# Shaping a minibinder against a halobacterial acyl dehydratase

One arginine stood out in this site on an acyl dehydratase from Halobacteria. Set in a target helix, it offered both a long side chain to lean against and a charged tip for hydrogen bonds.

The target sequence: MNDIDSVSVGDRLTLEKEPSRPQLFRFSAMAWNPHRIHYDPEYAKDVEGHPDVLVQAHFHGASIQQLLLNWLPADGRLAELEWSNVGRAVPDEKLTANAEITAIDEEHGRIEFEVWTESDEGRCADGTAVVVPHE

The starting binder, a helical protein of 92 residues: SLHQELLQNALNGTPPTAKLVPGFAAEFLSIVKEQAEDKGLKTLEDALKELAKIDMVRKFARQLIKADPKFIDGSSEPAKALKKFKEIMDAQ

Every structure and outcome here was computed, with nothing measured at the bench. Each variant was built on the working design, meaning the best so far, and only improvements were carried forward.

## 1. K59H

Once K59H was in place, the binder was predicted to hold the target more loosely. Lys59, in binder helix 4, had rested against target Pro22. The histidine variant could not be placed reliably, so the cause stayed unclear.

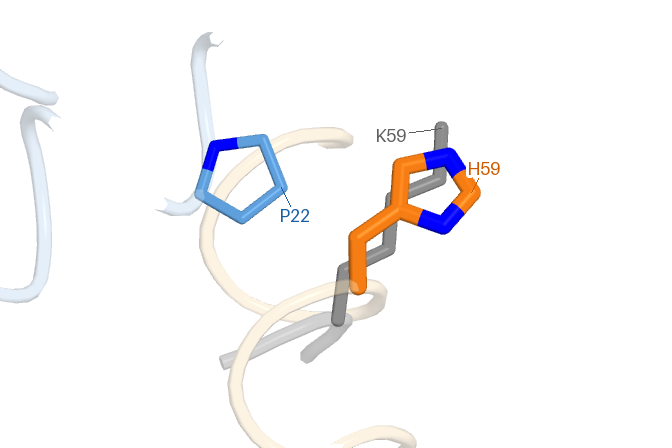
K59H beside target Pro22, with the old side chain gray, the new one orange and target residues blue. In every panel, a dashed line is a polar contact in that particular model; the description keeps to bonds found in a majority of the models.

## 2. S30F

Swapping in S30F gave a far stronger predicted binder, which became the working design. Ser30, in binder helix 2, had lacked a steady partner. Phenylalanine reached target Trp32 and Pro34, and binder Glu27 also settled against that tryptophan. The ring probably covered a nonpolar loop surface that serine was too small to reach.

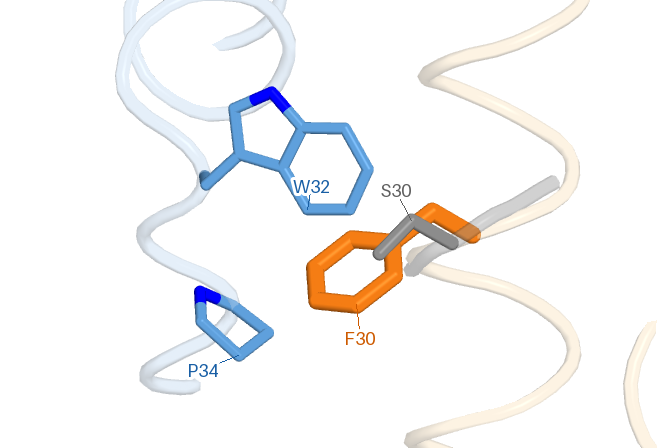
S30F with target Trp32 and Pro34.

## 3. L7S

The L7S variant was predicted to engage the target far less strongly than the working design. Leu7, in binder helix 1, had lain against target Phe27, whereas serine only grazed target Met30. A small polar group likely left this hydrophobic patch uncovered.

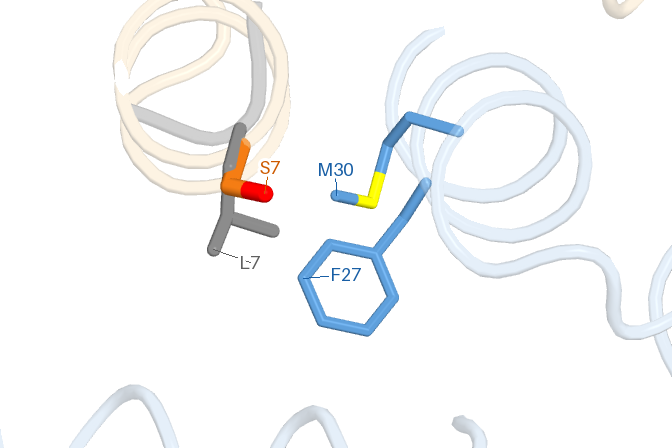
L7S with target Phe27 and Met30.

## 4. F28L and F30Y

The computed effect of F28L with F30Y was sharply reduced engagement. In binder helix 2, Phe28 had met target Phe25, and Phe30 had covered target Trp32 and Pro34. No trustworthy complex emerged, and either the lost ring or the added hydroxyl could have been responsible.

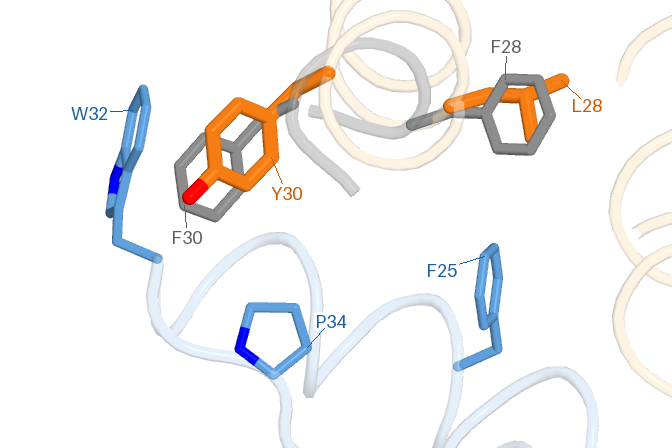
F28L and F30Y with target Phe25, Trp32 and Pro34.

## 5. L6E

When L6E was modeled, the complex was greatly destabilized. Leu6, in binder helix 1, had nestled against target Met30. The variant's placement was uncertain, but a carboxylate would plausibly be a poor partner for that greasy side chain.

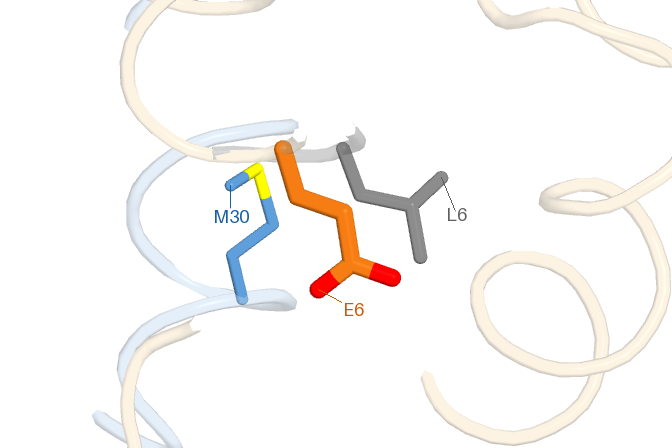
L6E beside target Met30.

## 6. P16D and F30A

With P16D and F30A introduced, predicted binding became far looser. The binder's loop residue Pro16 had only brushed target Arg26, while its Phe30 had covered target Trp32 and Pro34. Losing the ring was the natural suspect, but two mutations and no dependable structure left that unproven.

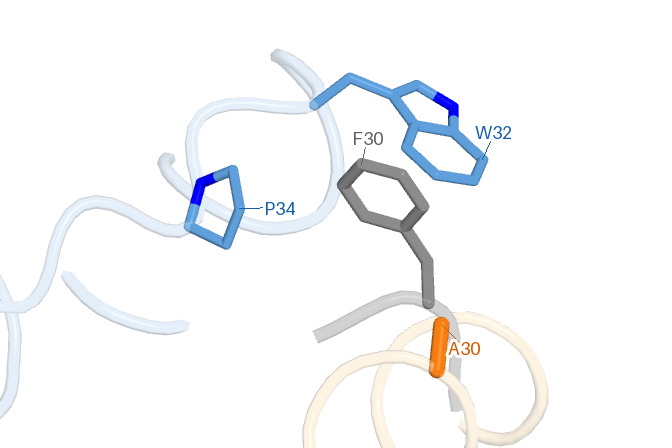
F30A with target Trp32 and Pro34.

## 7. K39L

Substituting K39L left a much weaker binder in the prediction. Lys39, in binder helix 2, had sat near target Arg36, so removing a like charge might have seemed helpful. Yet the leucine variant found no convincing placement, and the contacts did not explain the loss.

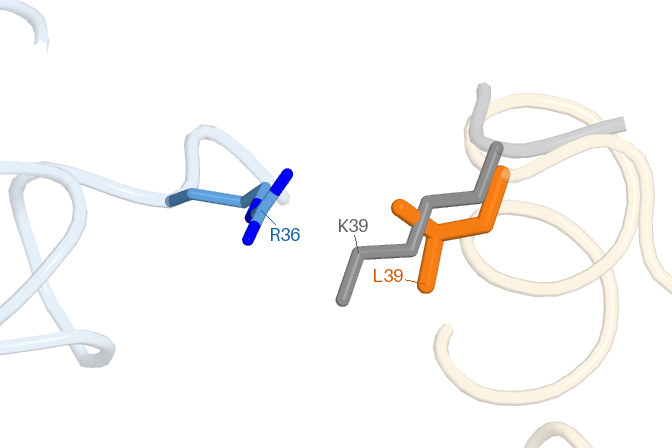
K39L beside target Arg36.

## 8. F30M and I54L

The variant carrying F30M and I54L was computed to engage far less strongly than the working design. Methionine at binder position 30 kept target Trp32 but lost Pro34, while leucine at loop position 54 retained target Tyr39 and Asp40. Binder Glu27, Ile31 and Glu34 also lost their respective contacts with target Trp32, Tyr39 and Pro34. This suggested a loosened helix 2, though neither mutation was tested alone.

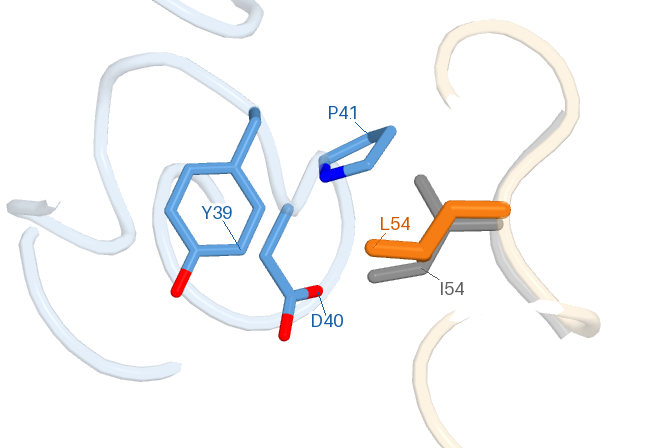
I54L with target Tyr39, Asp40 and Pro41.

## 9. F30H and E34A

Together, F30H and E34A greatly reduced predicted engagement. Binder Phe30 and Glu34 had both touched target Pro34, with the phenylalanine also reaching target Trp32. A more polar ring and a shorter neighbor may have covered that loop poorly, but the new arrangement was too uncertain to tell.

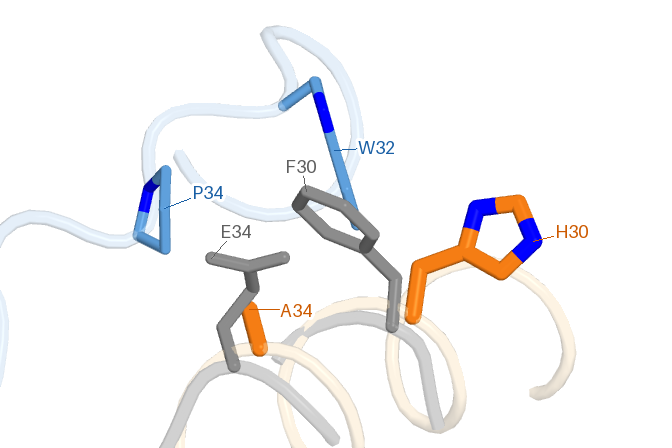
F30H and E34A with target Trp32 and Pro34.

## 10. H3R and F30S

Modeling H3R with F30S strongly destabilized the complex. In binder helix 1, arginine kept histidine's contact with target Met30 and added Trp32. However, serine gave up the ring's hold on target Trp32 and Pro34, and binder Ile31 left target Tyr39. Undoing the earlier S30F gain probably contributed, while the arginine's own effect remained unknown.

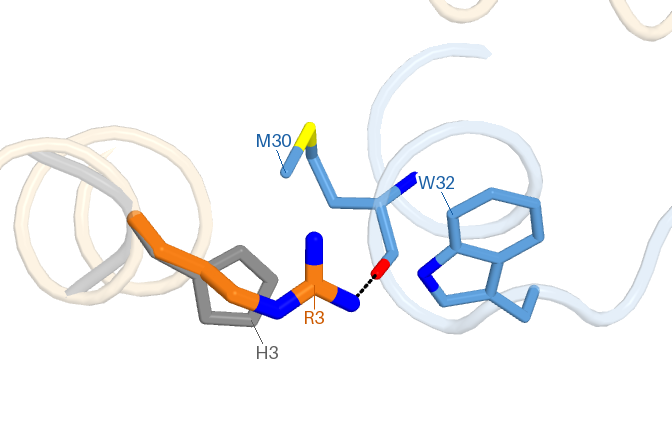
H3R with target Met30 and Trp32.

## 11. Q35Y

Once Q35Y was in place, the binder was predicted to grip more tightly, and the mutation joined S30F in the working design. Gln35, in binder helix 2, had hydrogen-bonded to target Tyr39. Tyrosine instead lay against target Arg36 and Tyr39, and binder Lys39 gained packing against that arginine. The broad ring apparently offered more than the hydrogen bond had.

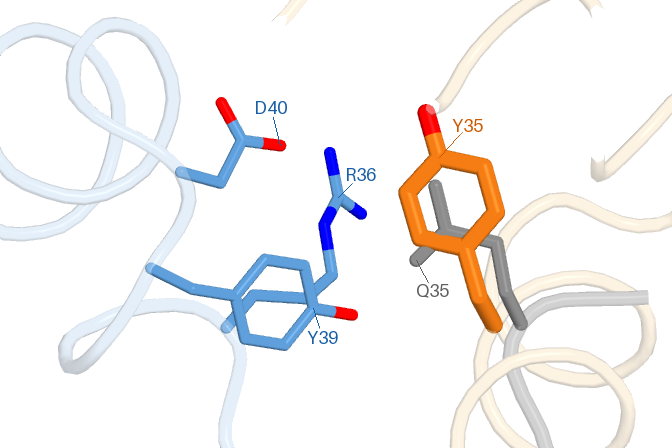
Q35Y with target Arg36, Tyr39 and Asp40.

## 12. N9E and Q63Y

Swapping in N9E and Q63Y produced a weaker predicted binder. In binder helix 1, glutamate replaced a hydrogen bond to target Arg26 with a salt bridge. In helix 4, tyrosine kept target Pro22 but lost glutamine's hydrogen bond to the same arginine. Among other shifts, binder Asn12 gained a hydrogen bond to target Lys17, and binder Met56 left target Phe25. The gains seemingly failed to cover the losses.

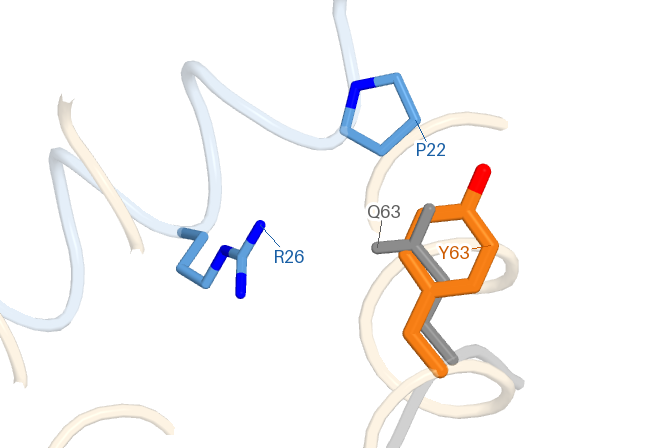
Q63Y with target Pro22 and Arg26.

## 13. F24A

The F24A variant was expected to engage less strongly than the working design. Phe24, in binder helix 2, had leaned on target Arg26, while alanine found no lasting partner. Binder Glu27 also lost its hydrogen bond to target Trp32. New contacts from binder Met56 to target Pro22 and Pro41 apparently could not make up for the ring.

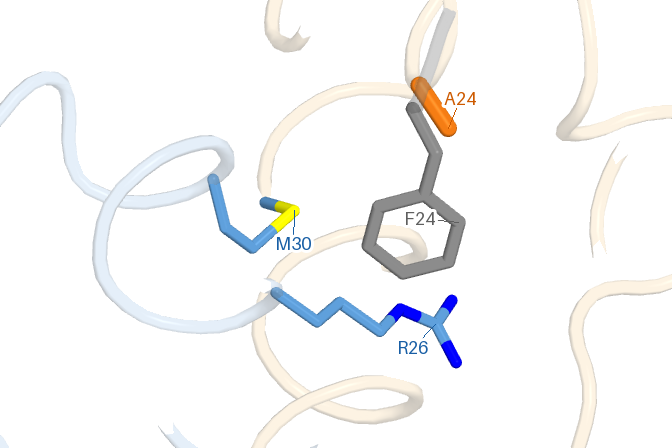
F24A with target Arg26 and Met30.

## 14. A10S and I31F

The predicted effect of A10S with I31F was a steep fall in engagement. In binder helix 1, serine preserved alanine's contacts with target Gln23, Arg26 and Phe27. In helix 2, phenylalanine lost isoleucine's contacts with target Ser28 and Ala29, and neighboring binder residues lost packing against target Trp32 and Pro34. The bulkier ring may have propped the helix away, although serine could have shared the blame.

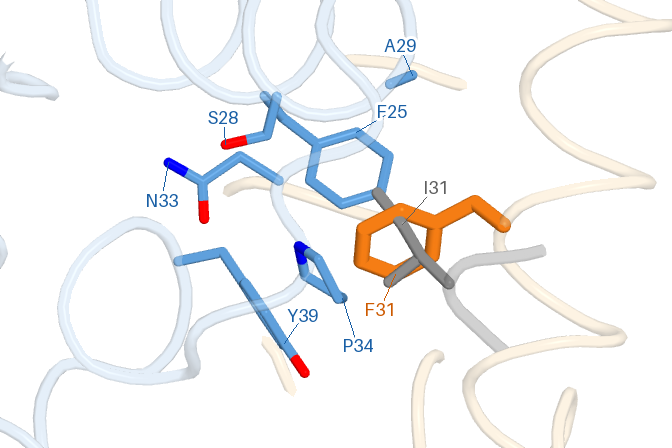
I31F with target Phe25, Ser28, Ala29, Asn33, Pro34 and Tyr39.

## 15. L7D and A10Y

When L7D and A10Y were modeled, the complex was severely destabilized. Binder Leu7 had covered target Phe27 and Met30, while binder Ala10 had tucked against target Arg26 and Phe27, with a backbone hydrogen bond to Gln23. Without a credible structure, buried charge and crowding were only plausible explanations.

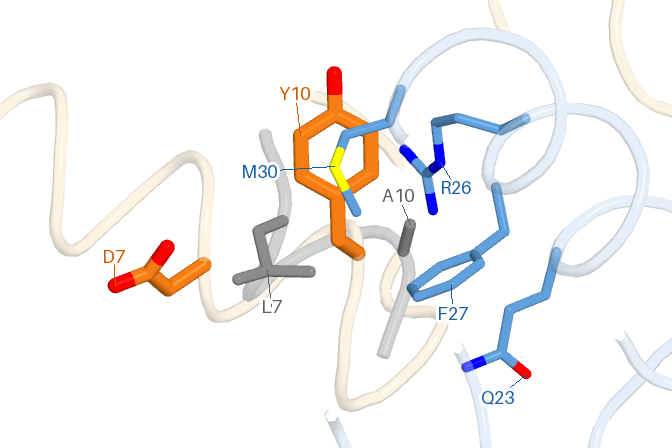
L7D and A10Y with target Gln23, Arg26, Phe27 and Met30.

## 16. E27G and E34H

With E27G and E34H introduced, predicted binding became far tighter, and both entered the working design. Glu27, in binder helix 2, had touched target Ala29 and hydrogen-bonded to target Trp32, whereas glycine merely skimmed them. Binder His34 met target Pro34, as glutamate had. Elsewhere, binder Pro16 reached target Arg26, binder Phe60 reached target Ala29, and binder His3 left target Met30. Shedding bulk or negative charge may have improved the seating, but neither mutation could be credited alone.

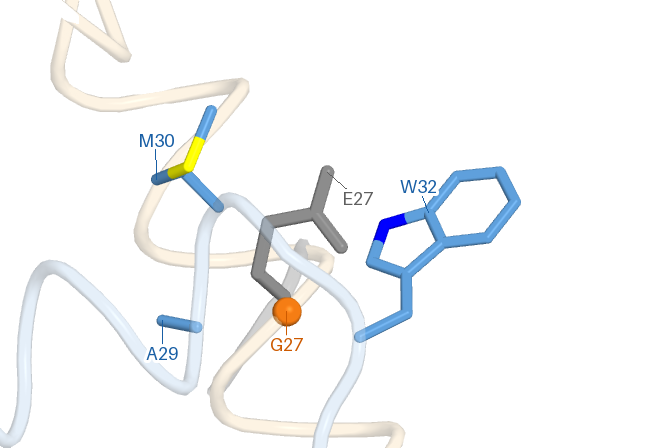
E27G with target Ala29, Met30 and Trp32.

## 17. T14G

Substituting T14G left predicted binding about level with the working design, so threonine stayed. This binder loop position hydrogen-bonded to target Arg26 through its backbone both before and after, which probably made the side chain dispensable.

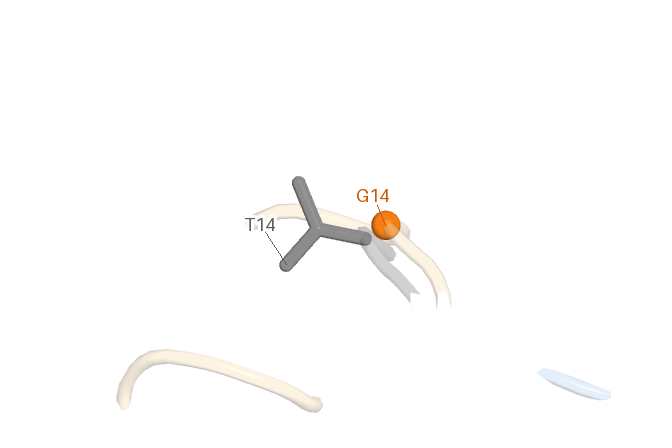
T14G, with no target residue close enough to be drawn.

## 18. F60Y

The F60Y variant was predicted to engage about as strongly as the working design and was not retained. In binder helix 4, either ring contacted target Phe25, Arg26 and Ala29. The hydroxyl seemed tolerated, although binder Pro16 slipped off target Arg26.

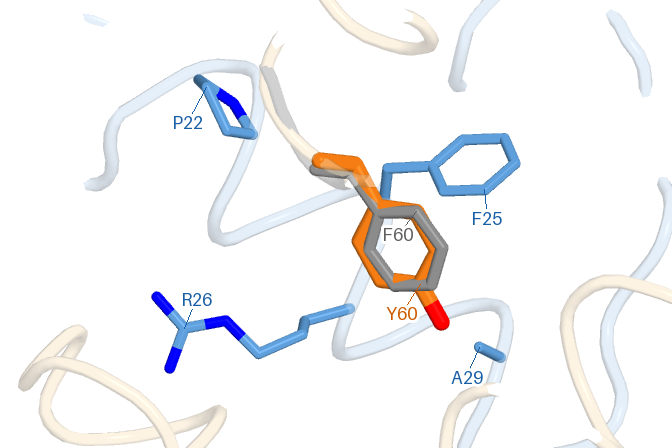
F60Y with target Pro22, Phe25, Arg26 and Ala29.

## What this target wanted

The best design carried E27G, S30F, E34H and Q35Y, all in helix 2. It formed a confidently modeled interface and was predicted to bind far better than the start.

Its sequence: SLHQELLQNALNGTPPTAKLVPGFAAGFLFIVKHYAEDKGLKTLEDALKELAKIDMVRKFARQLIKADPKFIDGSSEPAKALKKFKEIMDAQ

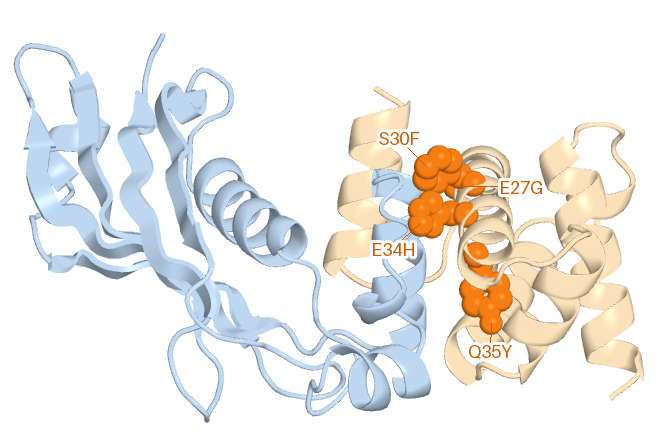
The final complex, with the target pale blue, the binder pale orange and side chains that differ from the start as orange spheres.

The predictions favored hydrophobic side chains at binder positions 6 and 7, over target Phe27 and Met30. Along binder helix 2 they favored aromatic rings: Phe24 against target Arg26, Phe30 against target Trp32 and Pro34, and Tyr35 against target Arg36 and Tyr39. Binder Gly27 and His34 were favored as a pair, while position 14 tolerated glycine and position 60 accepted either phenylalanine or tyrosine.

On the binder, the predictions argued against glutamate at 6, serine at 7, alanine at 24, leucine at 39 and histidine at 59. Replacing Phe30 or enlarging Ala10 or Ile31 also looked unfavorable, though those warnings rested largely on paired mutations.